Target, PTS transporter subunit EIIA from a Gemmatimonadota bacterium: MKKITIEEYLPIERISLGFAATDAAAVLAELASLLGGQDSSVREAGRDDLVARENGSTTGGGGGIAFPHARVGSLPGLRLAFLRTAAPVDFAALDGRGVDLFVALAAPAQDRVVHLAALSRLSYVFRSASLRDQLRAAPDPEAVRGLVSRVSSEASRSKSAD
Starting binder, a 76-residue minibinder: SDEILEELLELIEKAKESNPEKKEEIEIIYEFVKEALSDEENRLFYKVNLKDILPYFINFFGFKDEARELFRRYSR

Backbone model:
């Protein structure tokens, strides 16, 4: 099974550092803007689905990171976005921490395989506290992509015990 | 080791055998649960995304009562 190459779906224009957000709704709106770009229908549908998913249960699993996600029918392929907020936001995370790192995804509504593969890959790669600390210190979007690329390559070379 | 996750792996393996047309999706779910089981230190990160992955398993498998109860216990 082919692993998702995170940086392939995470171009510079979908990386925002230092976003000043006051609440979860502002974060989800910014992520929808990053994921949709200039396509207003993708931004709107993406925002609605991000909000609906997050209202069901938090995507903040701990360590100051969350994985908001949406399925968008008009989307031709997987998109990822990265957002670092200026200060941690209350995202109802399972460990009670504020969240300042957001790795969001939008997948074509009909492509369940890519959706599942992306969620699985994000969980695995971003479990690293060292990566999360380096992302907090990253000076620009190129540094973010470089960090993600290096850790993703190393994680792919680590075989699961079986 | 987490008994709930081990039971889930057994059900997922049966689902894979019974649903060859969905093999790729089921394999992704299987590997994810295996990773969660083997990585106790980071299990919380897997738990969040498991809530989105497991409903596909329930729909594939048709063991709705058993799978749903395990999902409920684990997702708490």
């Amino acid at each position: 099974m082919k692993k998702i190459t995170i940086e392939e779906y995470l171009p510079i224009e979908r990386i925002s550092l230092g976003f000043a957000a006051t609440d979860a709704a502002a974060v989800l709106a910014e992520l929808a803007s990053l994921l949709g770009g200039q396509d207003s229908s993708v931004r709107e549908a993406g925002r609605d689905d991000l909000v609906a998913r997050e209202n069901g249960s938090t995507t903040g699993g701990g360590g100051g990171i969350a994985f908001p996600h949406a399925r968008v029918g008009s989307l031709p392929g997987l998109r990822l976005a990265f957002l670092r907020t200026a200060a941690p936001v209350d995202f109802a995370a399972l460990d009670g921490r504020g969240v300042d790192l957001f790795v969001a995804l939008a997948a074509p509504a009909q492509d369940r395989v890519v959706h599942l593969a992306a969620l699985s890959r994000l969980s695995y790669v971003f479990r690293s506290a060292s990566l999360r600390d380096q992302l907090r210190a990253a000076p620009d979007p190129e540094a973010v992509r470089g960090l993600v690329s290096r850790v993703s390559s190393e994680a792919s070379r680590s075989k699961s015990a079986d | 080791s987490d008994e709930i996750l081990e039971e889930l792996l057994e059900l997922i393996e049966k689902a894979k055998e019974s649903n060859p047309e969905k093999k790729e999706e089921i394999e992704i779910i299987y590997e994810f649960v295996k990773e969660a089981l083997s990585d106790e230190e980071n299990r919380l990160f897997y738990k969040v995304n498991l809530k989105d992955i497991l409903p596909y398993f329930i729909n594939f498998f048709g063991f709705k009562d058993e799978a749903r109860e395990l999902f409920r216990r684990y997702s708490r």

The structures and the binding outcomes in these notes are all computed; none comes from an experiment.

The site on the target is mostly helical, with loops along one edge. Its greasy patch includes Val113, Leu116, Ala117 and Leu119, with Leu94, Ile65 and Phe67 nearby. Around it sit positively charged arginines, among them Arg53, Arg112 and Arg127, and a flexible glycine-rich loop runs through Gly61, Gly62 and Gly63. The binder meets this surface with its second and third helices and the loop between them. For each mutant, try to guess the outcome from the edits and the old contacts before reading on.

## Mutant 1: L44Q + N49V

Both edits are on the binder's third helix. In the parent sequence, Leu44 packs against the target's Leu94, and Asn49 hydrogen-bonds to the target's Ser123.

Compared with the parent sequence, L44Q + N49V is predicted to produce tighter binding, and both edits are carried forward. Gln44 now makes only slight contact with Gly61, while Val49 packs on Leu119. A likely reason is that a nonpolar side chain suits Leu119 better than a polar one, though the two edits are not separated.

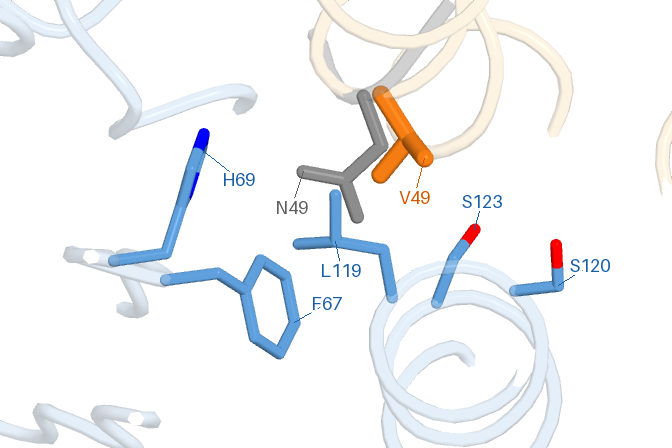
N49V in close-up, with the old side chain gray, the new one orange, and target residues Phe67, His69, Leu119, Ser120 and Ser123 blue. In every panel, a dashed line is a polar contact in that particular model; the text counts only contacts that most of the models share.

## Mutant 2: E24V + F45L

Glu24, on helix 2, lies against the target's Val113. Phe45, on helix 3, reaches Gly62, Ile65, Arg127 and Arg132.

Predicted affinity for the target after E24V + F45L: reduced. The parent sequence stays. The model gives no reliable placement for this mutant, so there are no new contacts to read. Leucine is smaller than phenylalanine and has no ring, which may cost contact at 45, but E24V could share the blame.

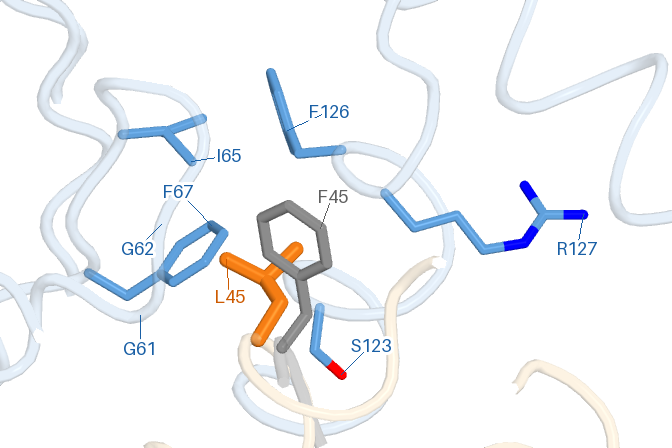
F45L in close-up, with target residues Gly61, Gly62, Ile65, Phe67, Ser123, Phe126 and Arg127.

## Mutant 3: E25D + I29V + V48I

Glu25 and Ile29 are on helix 2, Val48 on helix 3. Glu25 touches the target's Arg112, Val113 and Leu116; Ile29 has no lasting contact; Val48 packs on Thr59, Gly61 and Leu94.

The computed verdict on E25D + I29V + V48I is reduced binding, so none of the three is kept. The interface is again not predicted with confidence, and the contacts cannot say which edit matters.

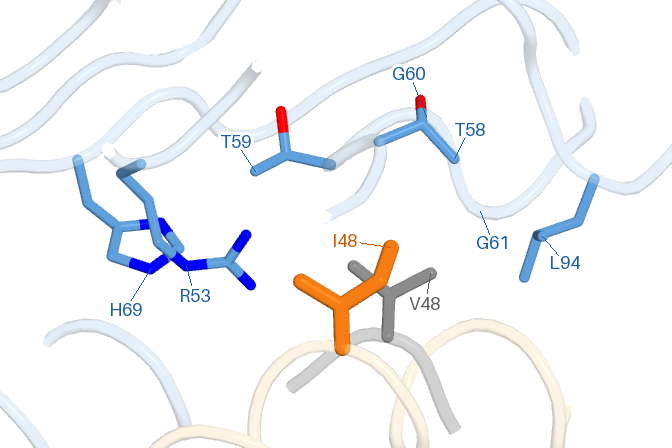
V48I in close-up, with target residues Arg53, Thr58, Thr59, Gly60, Gly61, His69 and Leu94.

## Mutant 4: E35Q + N42L + F60E

Glu35, on helix 2, packs on the target's Tyr124. On helix 3, Asn42 packs on Arg127 and Phe60 on Arg112.

After E35Q + N42L + F60E, the binder is predicted to bind tighter, and all three edits join the parent sequence. Gln35 keeps Tyr124, Leu42 spreads over Ser123, Tyr124 and Arg127, and Glu60 only grazes Arg112. Nearby, the binder's Asp39 and Glu41 now pack on Arg127. Leu42's wider nonpolar contact may help, but the gain belongs to the set.

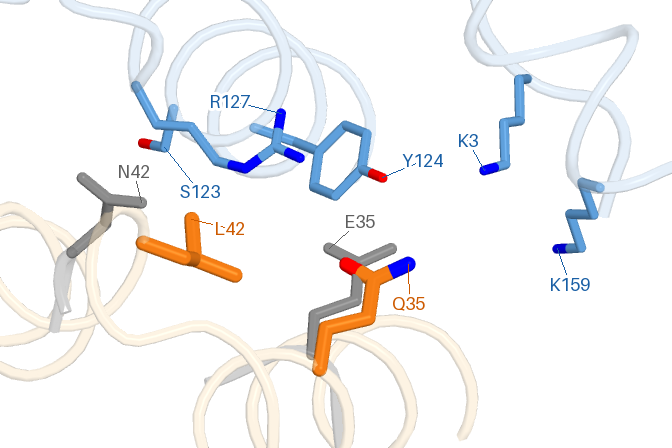
E35Q and N42L in close-up, with target residues Lys3, Ser123, Tyr124, Arg127 and Lys159.

## Mutant 5: I28V + I29M

These neighbors sit on helix 2. Ile28 packs on the target's Met1, Val113, Leu116 and Ala117; Ile29 packs on Leu116.

In comparison to the parent sequence, the binder carrying I28V + I29M shows a predicted gain in affinity for the target, and both edits are carried forward. Val28 keeps Leu116 and Ala117, and Met29 keeps Leu116. The binder's Lys22 now sits near Arg112, two positive charges together, which should not help. The contacts do not explain the gain.

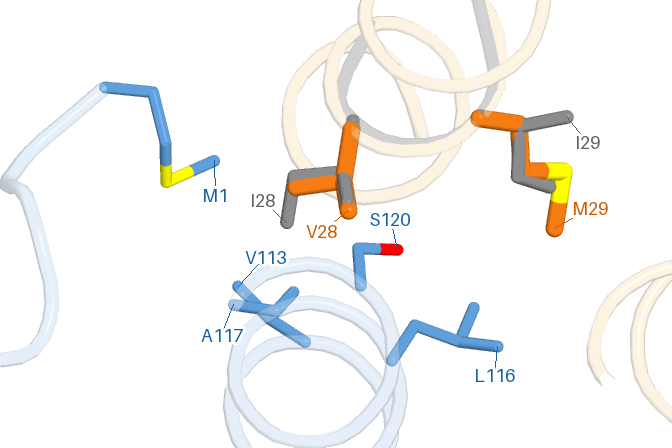
I28V and I29M in close-up, with target residues Met1, Val113, Leu116, Ala117 and Ser120.

## Mutant 6: K22V + F32S + Q35L

Lys22, in a loop, lies near the like-charged Arg112 of the target. On helix 2, Phe32 packs on Ser120 and Gln35 on Tyr124.

Versus the parent sequence, K22V + F32S + Q35L is predicted to bind far worse, and the parent sequence stands. No trustworthy interface emerges from the model. Serine is small and polar where phenylalanine was large and greasy, a plausible part of the loss, though three edits changed at once.

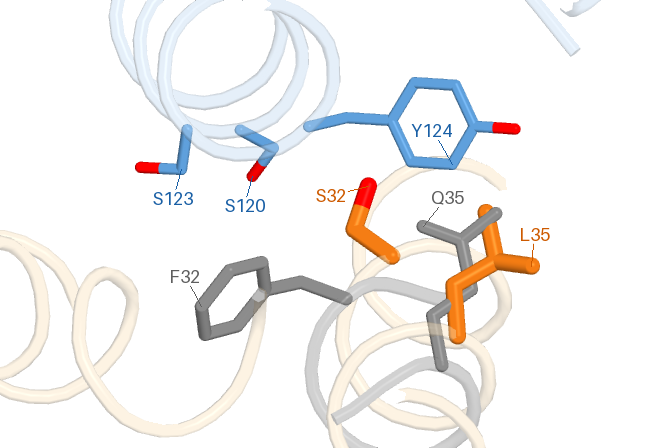
Q35L and F32S in close-up, with target residues Ser120, Ser123 and Tyr124.

## Mutant 7: E41V + V48T

Both positions are on helix 3. Glu41 packs on the target's Arg127. Val48 packs on Thr59, and its backbone hydrogen-bonds to Arg53.

E41V + V48T, set against the parent sequence, is predicted to give much looser binding; neither edit is kept. Val41 still touches Arg127, and Thr48 keeps its old contacts and adds Leu94. Elsewhere, Asp39 no longer packs on Arg127, nor Lys47 on Leu94. One likely cost is the negative charge of Glu41, lost beside a positive arginine.

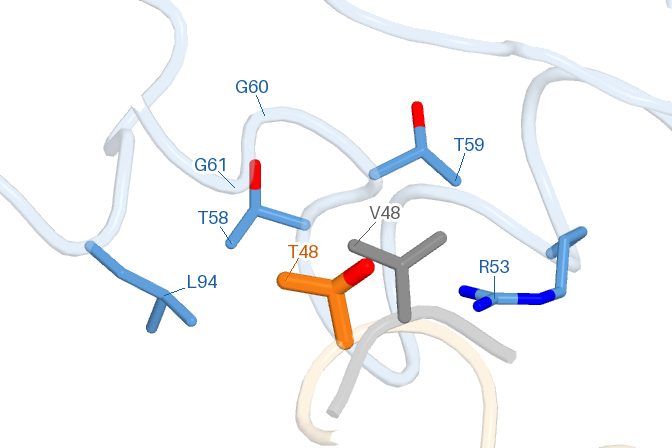
V48T in close-up, with target residues Arg53, Thr58, Thr59, Gly60, Gly61 and Leu94.

## Mutant 8: D52H + E60K

On helix 3, Asp52 forms a salt bridge with the target's Arg53, hydrogen-bonds to His69 and packs on His69 and Leu119. Glu60 forms a salt bridge with Arg112.

Predicted affinity for the target after D52H + E60K: strongly reduced. The parent sequence stays. His52 still hydrogen-bonds to His69 and adds a bond to the backbone of Ser57, but the salt bridge to Arg53 is gone. Lys60 has no steady partner, and the binder's Glu25 loses its salt bridge with Arg112. The probable reason is charge: both edits remove an acid that faces an arginine.

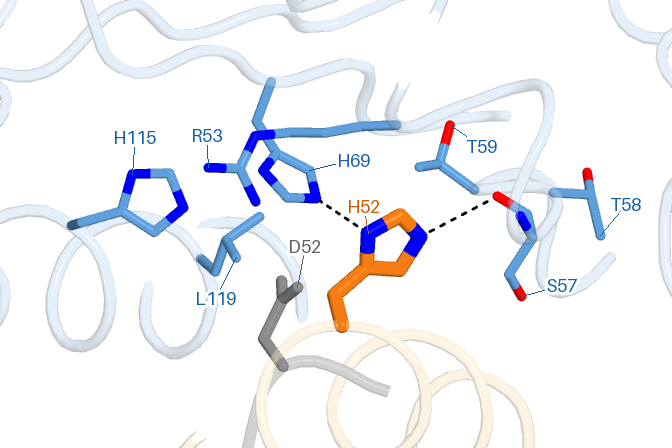
D52H in close-up, with target residues Arg53, Ser57, Thr58, Thr59, His69, His115 and Leu119.

## Mutant 9: F32L

This single edit is on helix 2, where Phe32 packs on the target's Ser120.

The computed verdict on F32L is much reduced binding, and phenylalanine stays. Leu32 still packs on Ser120, so the listed contacts do not account for so large a drop. The loss of the larger aromatic side chain may matter. With no other edit present, the predicted loss belongs to this one.

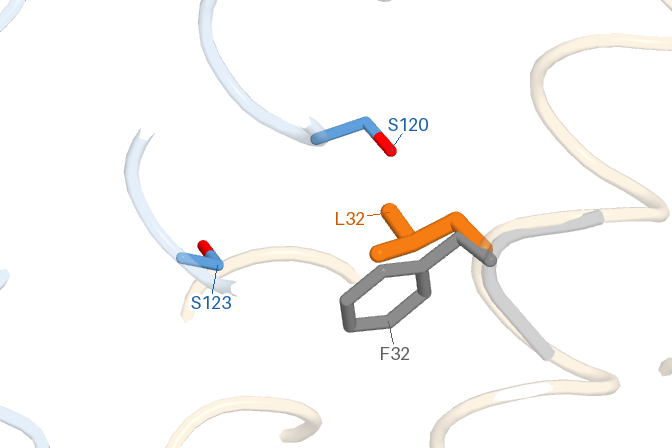
F32L in close-up, with target residues Ser120 and Ser123.

## Mutant 10: E41M + V48T

The parent sequence still has Glu41 against the target's Arg127, and Val48 on Thr59 with its backbone bonded to Arg53.

After E41M + V48T, the binder is predicted to bind far more loosely, and neither edit is carried forward. The whole binder settles differently on the target. Met41 touches Gly62 and Arg127; Thr48 touches Ser57 but loses Thr59 and the backbone bond to Arg53. Glu25's salt bridge with Arg112 also goes. Again, an acid beside Arg127 has been replaced by a neutral side chain, a possible cause that V48T keeps from being certain.

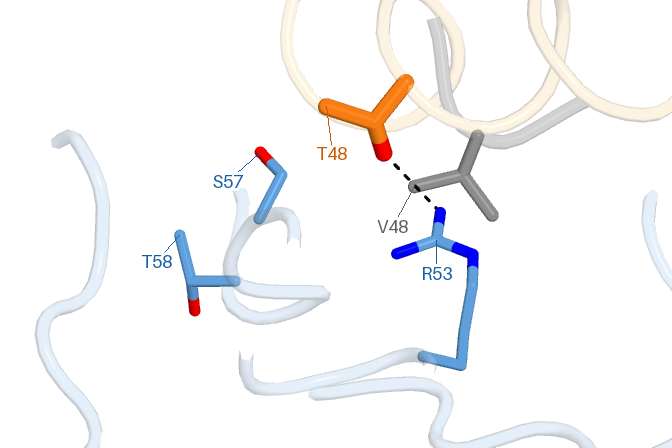
V48T in close-up, the old binder laid onto the new pose, with target residues Arg53, Ser57 and Thr58.

## Mutant 11: K51Y

Lys51, on helix 3, packs on the target's Arg53 and Ser57.

In comparison to the parent sequence, the binder carrying K51Y shows a predicted gain in affinity for the target, and Tyr51 is carried forward. It keeps both contacts and adds Gly56. Gln44 now hydrogen-bonds to the backbone of Arg127, and Lys22 no longer crowds Arg112. The likely reason is that the edit takes a positive charge away from Arg53 and puts an aromatic ring there.

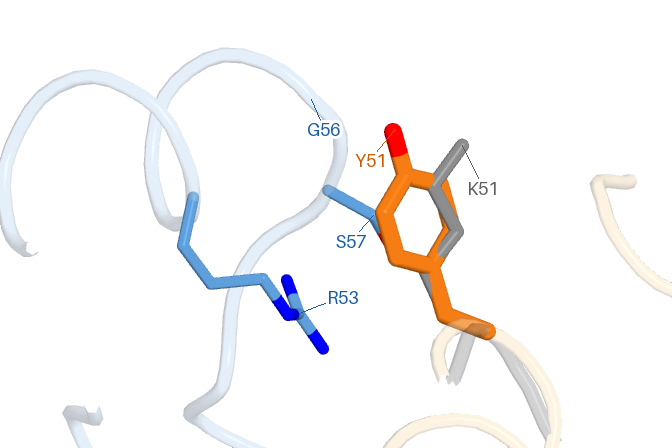
K51Y in close-up, with target residues Arg53, Gly56 and Ser57.

## Mutant 12: Q44N + F45L + Y51F

All three positions are on helix 3. Gln44 hydrogen-bonds to the backbone of the target's Arg127; Phe45 packs on Gly61, Ile65, Phe67, Ser123 and Arg127; Tyr51 packs on Arg53, Gly56 and Ser57.

Versus the parent sequence, Q44N + F45L + Y51F is predicted to bind far worse, so all three are dropped. Asn44 packs on Leu94 instead of making the hydrogen bond, Leu45 keeps only Ser123, and Phe51 loses Ser57. The shrunken contact at 45 is the most visible change and fits the smaller side chain, but it is not isolated.

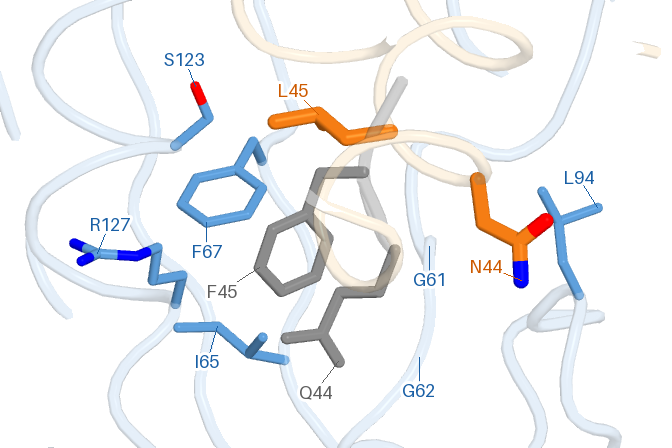
F45L and Q44N in close-up, with target residues Gly61, Gly62, Ile65, Phe67, Leu94, Ser123 and Arg127.

## Mutant 13: V28I + V48I

Val28, on helix 2, packs on the target's Met1, Leu116 and Ala117. Val48, on helix 3, packs on Thr59 and bonds through its backbone to Arg53.

Compared with the parent sequence, V28I + V48I is predicted to produce about equivalent binding, and the parent sequence is kept. Ile28 exchanges Met1 for Val113; Ile48 keeps its contacts and adds Gly61. Valine and isoleucine are both nonpolar and close in size, which probably explains the small effect.

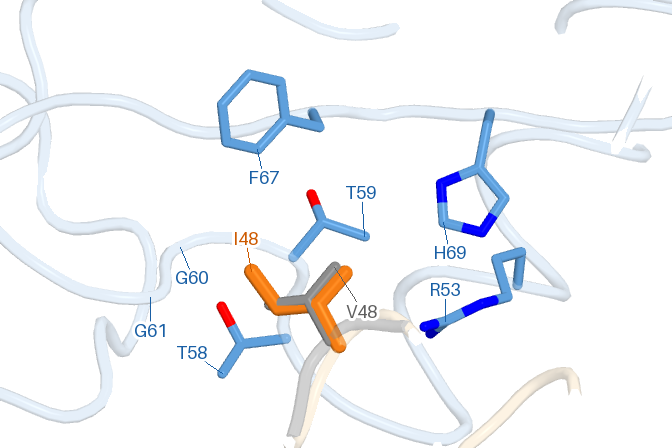
V48I in close-up, with target residues Arg53, Thr58, Thr59, Gly60, Gly61, Phe67 and His69.

## Mutant 14: V28F + Q44E + E60W

Val28 packs on the target's Met1, Leu116 and Ala117, Gln44 hydrogen-bonds to the backbone of Arg127, and Glu60 forms a salt bridge with Arg112.

Predicted affinity for the target after V28F + Q44E + E60W: strongly reduced. None is kept. The model does not settle on a dependable interface. Tryptophan cannot replace the charge that Glu60 offers Arg112, which may contribute, but the edits cannot be told apart.

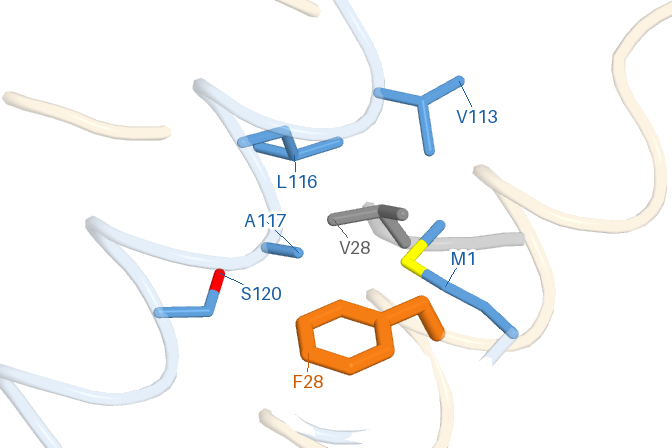
V28F in close-up, with target residues Met1, Val113, Leu116, Ala117 and Ser120.

## Mutant 15: Y51H

Tyr51 packs on the target's Arg53, Gly56 and Ser57.

The computed verdict on Y51H is essentially unchanged binding, and tyrosine stays. His51 touches the same three residues. Both side chains are aromatic, a likely reason they are interchangeable here.

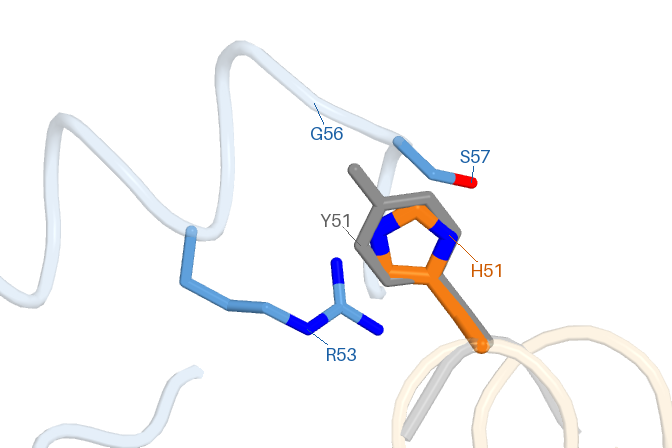
Y51H in close-up, with target residues Arg53, Gly56 and Ser57.

## Mutant 16: F32I + P55D

Phe32, on helix 2, packs on the target's Ser120. Pro55, on helix 3, has no steady contact with the target.

After F32I + P55D, the binder is predicted to bind more loosely, and the parent sequence stays. Ile32 keeps Ser120 and adds Leu116, and Asp55 still touches nothing. Elsewhere, Gln35 loses Tyr124 and Val28 loses Ala117. As with leucine, an aliphatic side chain replaces the ring at 32, though P55D may also play a part.

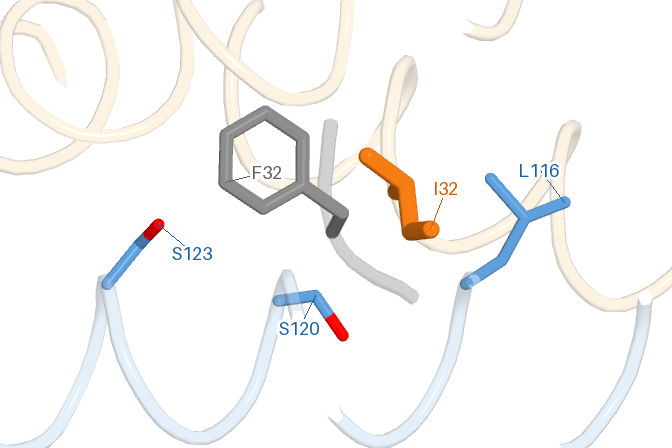
F32I in close-up, with target residues Leu116, Ser120 and Ser123.

## The final design

The best design is the parent sequence as it stood after K51Y. It carries I28V, I29M, E35Q, N42L, L44Q, N49V, K51Y and F60E, and is predicted to bind far better than the starting binder.

Final binder: SDEILEELLELIEKAKESNPEKKEEIEVMYEFVKQALSDEELRQFYKVVLYDILPYFINEFGFKDEARELFRRYSR

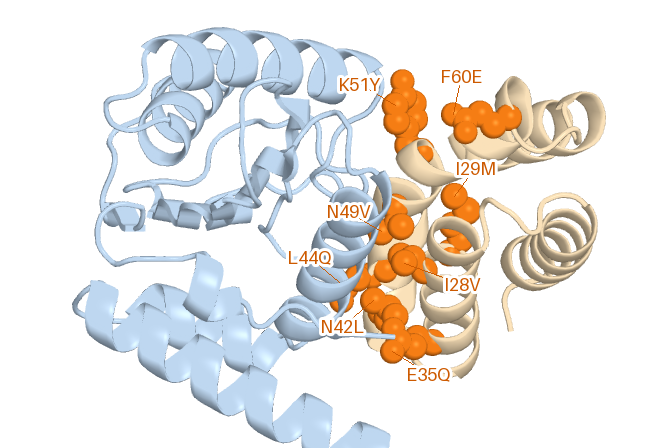
The whole final complex, target pale blue and binder pale orange, with the side chains that differ from the start as orange spheres.

## What this target wants from a binder

The predictions favor acids facing the arginines: Asp52 toward Arg53, Glu60 toward Arg112, and Asp39 and Glu41 toward Arg127. Replacing 52 and 60 together, or 41 alongside 48, goes with large predicted losses, though no single acid is isolated.

They favor phenylalanine at 32, where leucine alone is costly and serine and isoleucine also lose in company. Phe45, spread across Gly61, Ile65 and Phe67, looks important too, but leucine there was tried only with other edits.

Position 51 favors an aromatic ring: tyrosine improves on lysine, and histidine does about as well. Phenylalanine there remains unresolved. At 28, valine or isoleucine suits the greasy patch, and 48 accepts valine, with isoleucine probably tolerable. Leu42 and Val49 add nonpolar contact, each as part of a favorable set, and Gln44 can hydrogen-bond to the backbone of Arg127.

What to avoid, on these predictions, is positive charge near Arg53 or Arg112, loss of the acids, and trimming of Phe32.